Side chains at the interface of a minibinder and a DUF5655 protein

The starting design is a 78-residue minibinder with four helices, set against the strands and neighboring loops of its target, a DUF5655 domain-containing protein. All structures and outcomes here are computed, and none has been confirmed by experiment.

The target sequence: MTPTLDGYLADQDPDAVRRLLTFRTMVTDLGDDIEERVHRTEVAWARTRVFAAAFIYSSRLEVAVDLLRRVHHPQLRDAFPTTQKVVTHRLTITEDEQLDDVLAGMLAEAYESVGPGTR

The starting binder: NFVSQEEKKEMYEKASPEELAEMEKYFGSLSLEEAQALIKKIEQKALNAPDDADTGGHGEKGMKMMLLYMHIYYLLNQ

The two are predicted to dock like this:
Amino acid sequence: MTPTLDGYLADQDPDAVRRLLTFRTMVTDLGDDIEERVHRTEVAWARTRVFAAAFIYSSRLEVAVDLLRRVHHPQLRDAFPTTQKVVTHRLTITEDEQLDDVLAGMLAEAYESVGPGTR
Amino acid sequence: NFVSQEEKKEMYEKASPEELAEMEKYFGSLSLEEAQALIKKIEQKALNAPDDADTGGHGEKGMKMMLLYMHIYYLLNQ
């Protein structure tokens, strides 16, 4: 059975839930062609291809942003290739202020460059 | 050649107490040989993936990969 967003968020840390919902708004504001996919372990967002995801671990929000290049970021915890061309960047979010315009810019790049598929 | 030995060292040395506990939780039962085999399998899967593959579970997989590299470093440097 596919989990719902409400089911995923149930019994999670309230601050992490709020931050995930803020991140979700930042993602969904990018366009009206985005499909939200709720999994048991994370929430992912896709156009033709997944370009962003988020999961809650303990009190932390962890977000993933897919790019065709490796970038640096103050909240970056790791960045690994998930295909030969796509690099998934994981950022740890522990404060509301970290959901900022820099992150929004990364999401816009992911939406534009990875979301359509990387032909 | 996803991660150098110096990068593994850095991941381990920067780890929070919570991350060290996560490392033990997920991978503490693995021997060095088992951990090395597992990370090699994960790396090969990524290198063989089509460029447009939708691999879901992006962030959680990255976190677990980091923890596994940290565990390998720990086992090599006991």

The binder's Val3, Met11, Met65, Met66 and Tyr69 gather around target Phe80. Its second helix presents glutamates to target Tyr57, Arg60 and Arg77, while the long loop after its third helix runs past target Thr83, Lys85 and Val50. Each variant edits the binder and is compared with the working design, the best one so far.

What does E19Y do in the second helix, where Glu19 forms a salt bridge with target Arg77? It is computed to be unfavorable. Tyrosine lies against the target's Tyr57 and Arg77 and hydrogen-bonds to its Glu62, but these contacts apparently cannot replace the charge pair.

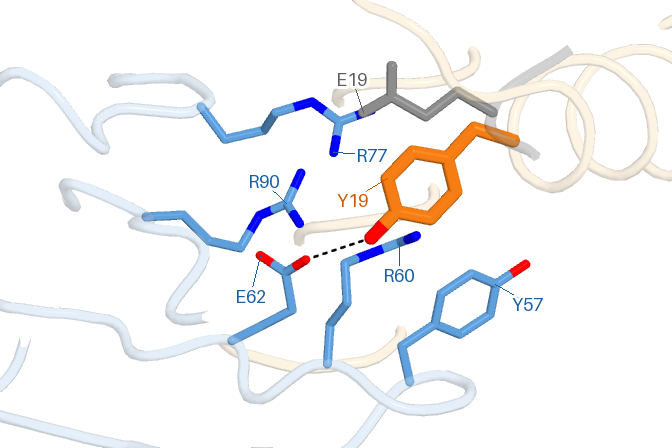
E19Y beside target Tyr57, Arg60, Glu62, Arg77 and Arg90, with the old side chain gray, the new one orange and target residues blue. In every panel, a dashed line is a polar contact in that particular model; the description keeps to bonds found in a majority of the models.

Tyr69, in the binder's fourth helix, rests on target Phe80, so what follows from Y69L? The computed effect is neutral, and tyrosine stays. Leucine reaches the same ring, suggesting that this contact does not need an aromatic partner.

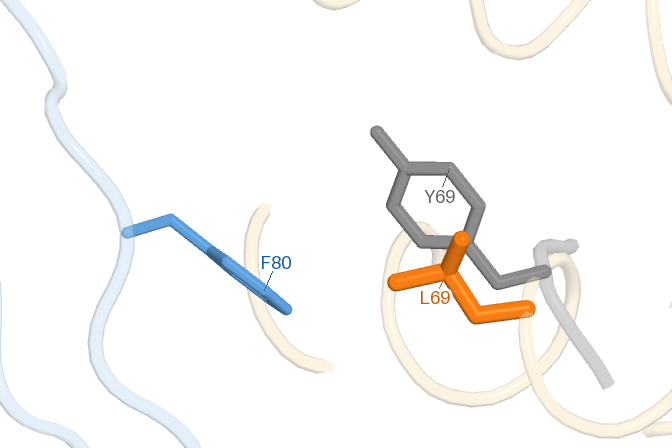
Y69L next to target Phe80.

Met65 meets target Phe80 from the same helix. How does M65W fare? It makes little predicted difference and is not kept. Tryptophan preserves the contact, with no evident return on its extra bulk, while the binder's long loop loses its backbone hydrogen bonds to target Glu42.

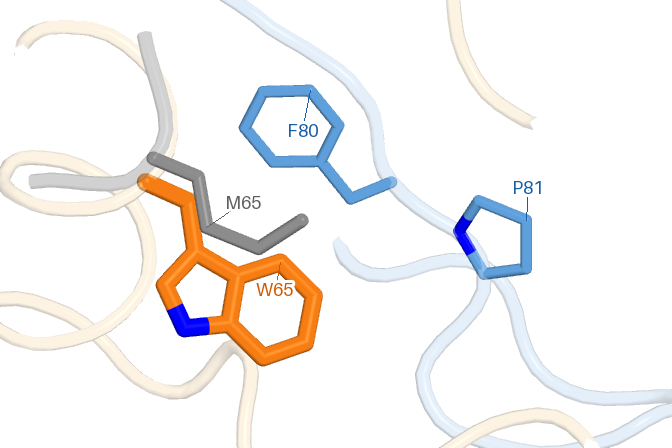
M65W with target Phe80 and Pro81.

What about A49R, at a loop alanine that touches target Thr83? This is computed to be neutral, so alanine remains. Arginine keeps that contact and hydrogen-bonds to the backbone of target Thr82, but binder Leu47 loses its backbone bond to target Gln84, perhaps an even trade.

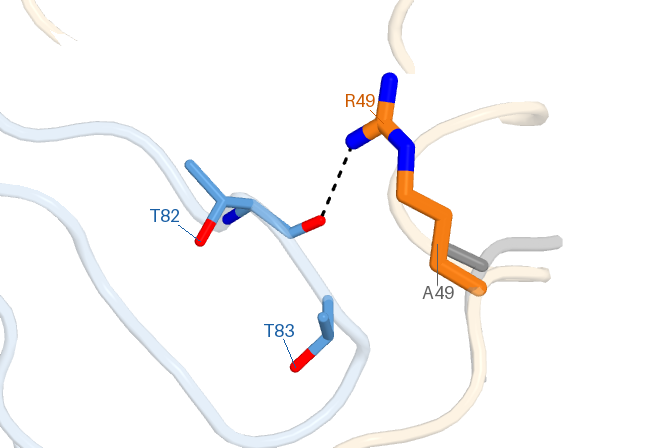
A49R near target Thr82 and Thr83.

And if that alanine beside target Thr83 becomes serine, in A49S? The prediction is essentially unchanged, and the edit is left behind. Serine touches the same threonine, which seems to accept both short and long neighbors.

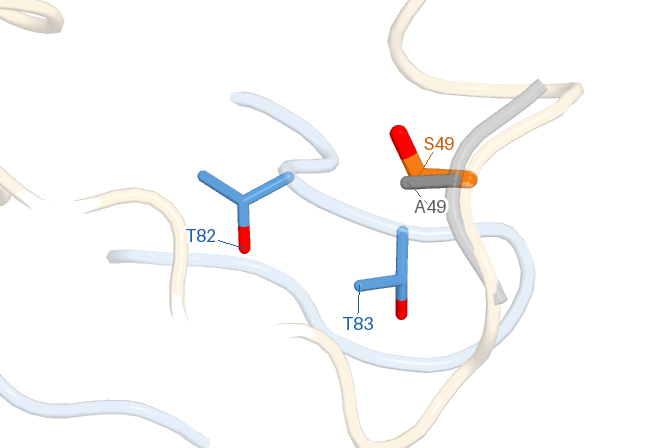
A49S near target Thr82 and Thr83.

What happens with E19F/E60K, which replaces both the glutamate paired with target Arg77 and the fourth-helix glutamate hydrogen-bonded to target Thr41? The pair is computed to be strongly unfavorable. The binder cannot be placed reliably, so no new contacts can be described. Losing negative charge against an arginine-rich surface is a plausible cause, though neither edit can be singled out.

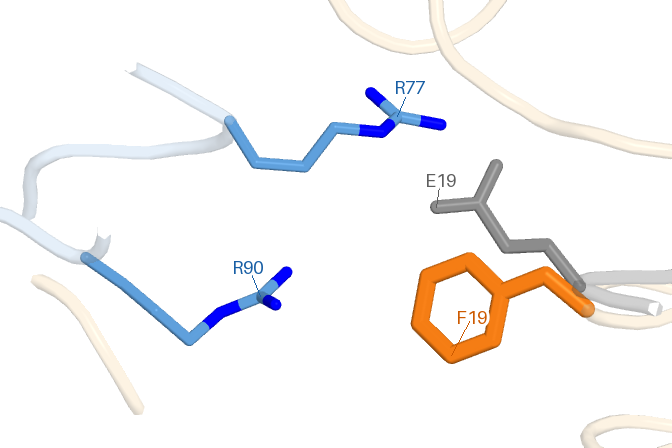
E19F with target Arg77 and Arg90, the variant laid onto the earlier design's pose.

Gly57, in the long loop, makes a backbone hydrogen bond to target Glu42. What comes of G57L? The edit is computed to be favorable and enters the working design. Leucine settles against target Phe80 and Thr82, and binder Asp52 and Thr55 gain hydrogen bonds to target Thr118 and Thr82, respectively. Covering nonpolar surface that glycine could not reach probably outweighs the contacts lost at binder Met11, Ala46 and Leu47.

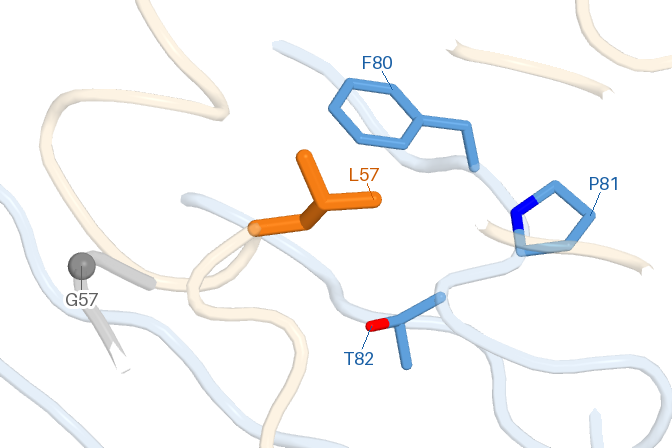
G57L with target Phe80, Pro81 and Thr82, the old binder laid onto the new pose.

Ala46, in the third helix, now only grazes the target from Pro81 to Gln84. How does A46I compare? It is favorable in the prediction and is carried forward. Isoleucine lies along target Pro81, Thr82 and Thr83, and binder Leu47 regains its backbone bond to target Gln84. In this setting, the branched side chain may close a gap between helix and strand.

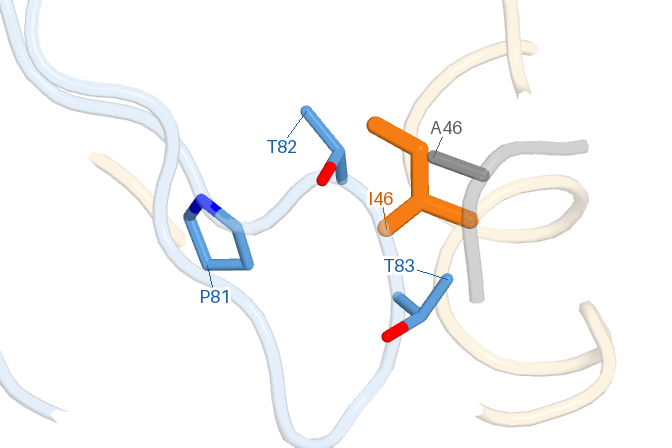
A46I alongside target Pro81, Thr82 and Thr83.

What does E19R do, now that binder Glu19 pairs with target Arg77 and also makes a backbone hydrogen bond to target Tyr57? The computed result is strongly unfavorable. The binder shifts, and the new arginine bonds to the backbone of target Arg77 and pairs with target Asp78. It also sits close to target Arg90, so repulsion likely compounds the loss of the original salt bridge.

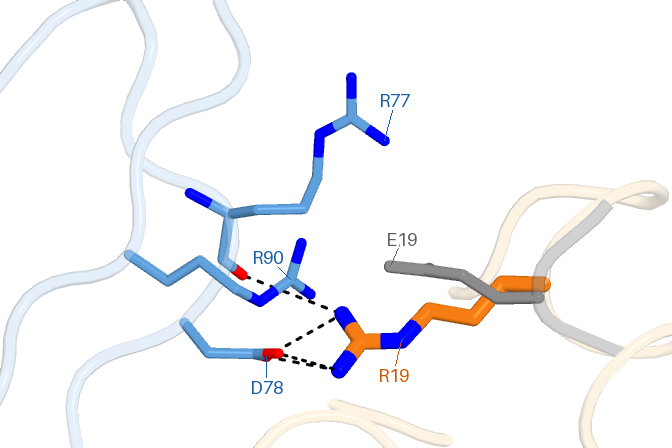
E19R with target Arg77, Asp78 and Arg90, the old binder laid onto the new pose.

Met63 extends from the fourth helix among target Phe55, Tyr57 and Arg90. What would M63W bring? It is computed to be highly unfavorable. Tryptophan touches the same residues, but binder Glu18 and Glu19 lose their backbone bonds to target Tyr57. A rigid, bulky ring may push the second helix away where flexible methionine fits.

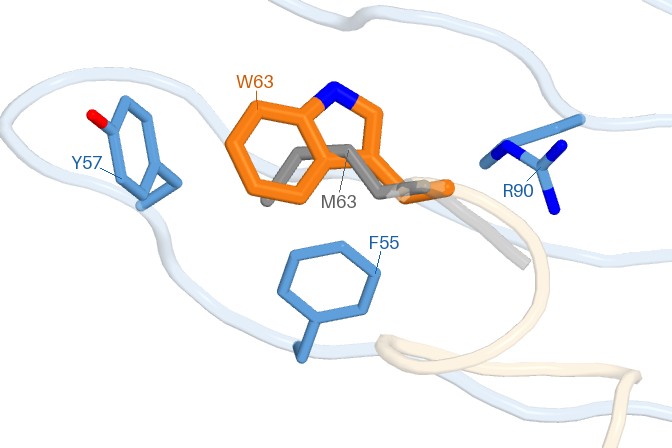
M63W among target Phe55, Tyr57 and Arg90.

How about E22L, at a second-helix glutamate that both leans on target Tyr57 and hydrogen-bonds to it? The prediction is unfavorable. Leucine still meets the ring but cannot form the bond, and binder Glu19 loses its backbone bond to the same tyrosine. This position seems to need a polar partner for the target's hydroxyl.

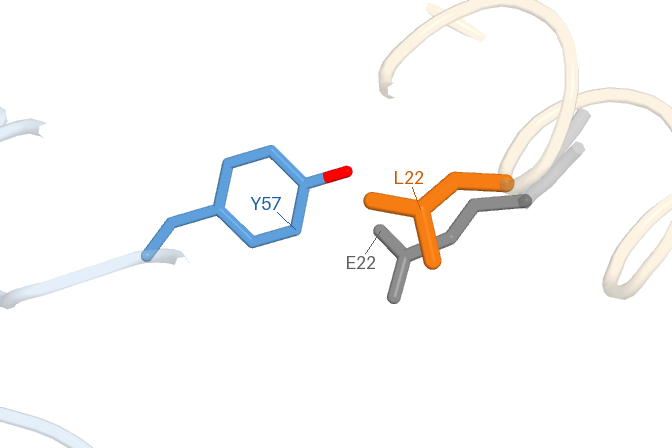
E22L beside target Tyr57.

In the long loop, Ala49 now just brushes target Thr83, and Gly59 scarcely reaches target Glu42 and Phe55. What is the effect of A49L/G59W? Together the edits are computed to be unfavorable. Leucine makes little contact, whereas tryptophan meets target Thr41, Phe55 and Tyr57 and forms a backbone bond to target Glu42. Binder Thr55 and Leu57 lose hold of target Thr82, however, so the loop may give up more than it gains. The share of each edit is unknown.

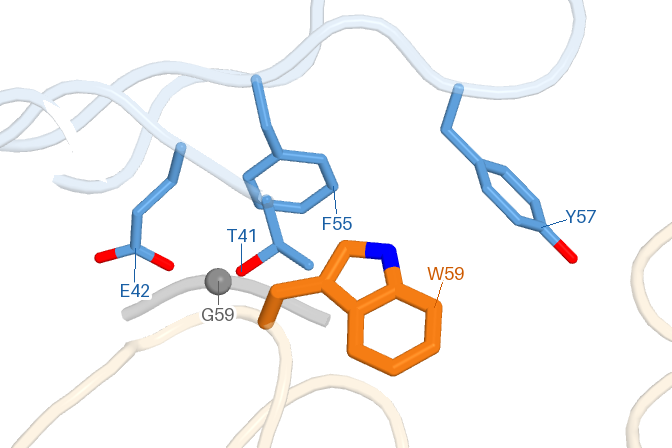
G59W with target Thr41, Glu42, Phe55 and Tyr57.

Binder Asp52, also in that loop, touches target Thr118 and has a backbone bond to target Arg49. Where does D52N lead? It comes out neutral in the computation, and aspartate is retained. Asparagine contacts target Gly117 and hydrogen-bonds to target Thr118, so the negative charge appears dispensable here.

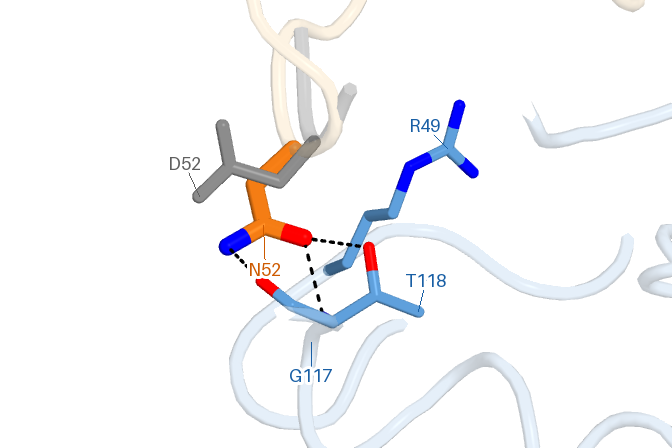
D52N with target Arg49, Gly117 and Thr118.

What of E22D/L76E, which shortens the acid bonded to target Tyr57 and replaces a fourth-helix leucine with no lasting target contact? The combination is computed to be favorable, and both edits join the working design. Aspartate keeps the contact and hydrogen bond with the tyrosine, while binder Glu18 gains a salt bridge to target Arg60 and touches target Ser58. Binder Glu76 finds no steady partner. The shorter acid may seat the helix better, or the added negative charge may suit this basic surface, but the two effects cannot be separated.

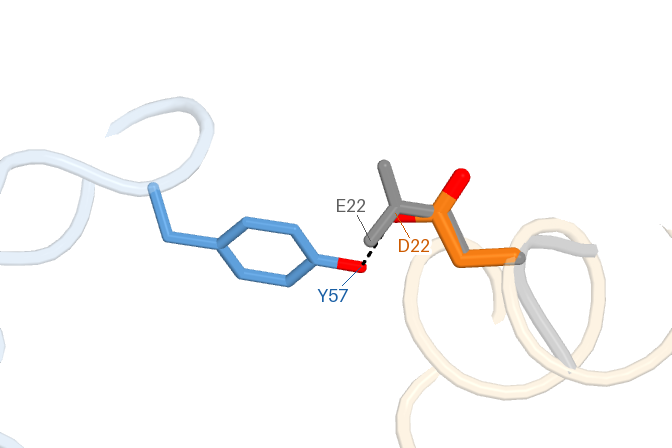
E22D beside target Tyr57.

In the first helix, Glu7 forms a salt bridge with target Arg70. How does E7Y turn out? No appreciable change is predicted, so glutamate stays. Tyrosine hydrogen-bonds to the backbone of target Ala79 instead, which may compensate for the lost charge pair.

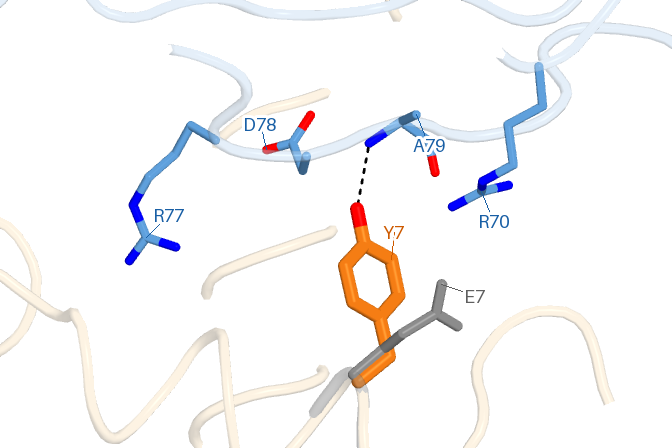
E7Y with target Arg70, Arg77, Asp78 and Ala79.

What if I46A restores alanine where isoleucine spans target Pro81, Thr82 and Thr83? The reversal is computed to be neutral, and the working design keeps isoleucine. Of those residues, alanine touches only Thr82. The earlier advantage of isoleucine may depend on the rest of the sequence, and the contacts do not explain why it fades here.

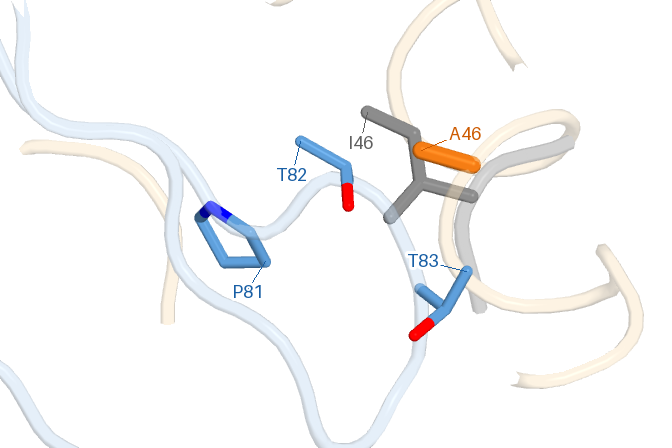
I46A alongside target Pro81, Thr82 and Thr83.

What does E19K do to a design whose Glu19 still engages target Tyr57 and Arg77? It is strongly unfavorable in the prediction. Lysine only skims target Asp78, and binder Met11 and Glu18 lose their backbone bonds to target Arg77 and Tyr57, respectively. As with the other replacements at this position, the likely cost is the loss of an acid facing the target's arginines.

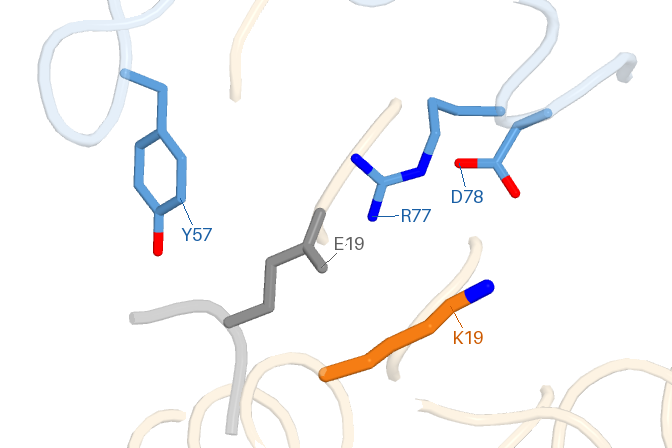
E19K with target Tyr57, Arg77 and Asp78.

The best design overall carries E22D/A46I/G57L/L76E. It is computed to be far more favorable than the start, and its interface is predicted with confidence.

Its sequence: NFVSQEEKKEMYEKASPEELADMEKYFGSLSLEEAQALIKKIEQKILNAPDDADTGLHGEKGMKMMLLYMHIYYLENQ

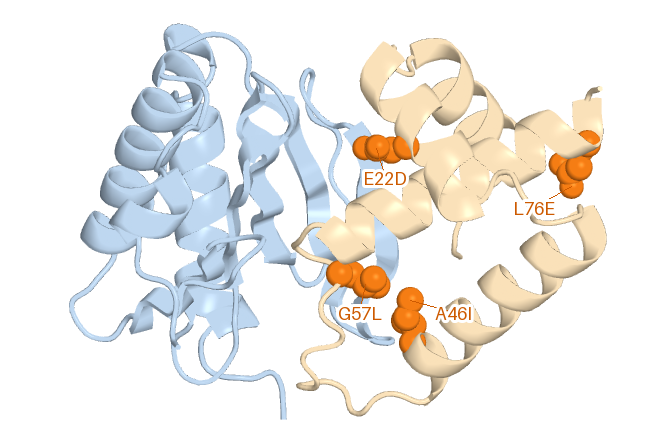
The whole final complex, with the target pale blue, the binder pale orange and the side chains that differ from the start as orange spheres.

What, then, does this target want from a binder? The predictions favor an acidic second helix, with binder Glu18 facing target Arg60, Glu19 facing target Arg77, and a hydrogen-bonding acid at position 22 beside target Tyr57. The case for Glu19 is clearest, since every variant that replaces it fares worse, and those with a positive charge there far worse.

They also favor nonpolar cover along the target strand from Phe80 to Thr83. Binder Val3, Met11, Met65, Met66 and Tyr69 surround the phenylalanine, leucine at loop position 57 improves on glycine, and isoleucine at 46 helps in one setting but is dispensable in another. Binder position 63 suits flexible methionine against target Phe55, Tyr57 and Arg90, while positions 7, 49, 52, 65 and 69 tolerate the single edits tried without gaining from them.

The predictions argue against removing the acid at binder position 19, placing leucine at 22 or tryptophan at 63, and combining A49L with G59W. On this surface, added contacts have to be weighed against the salt bridges and backbone hydrogen bonds they displace.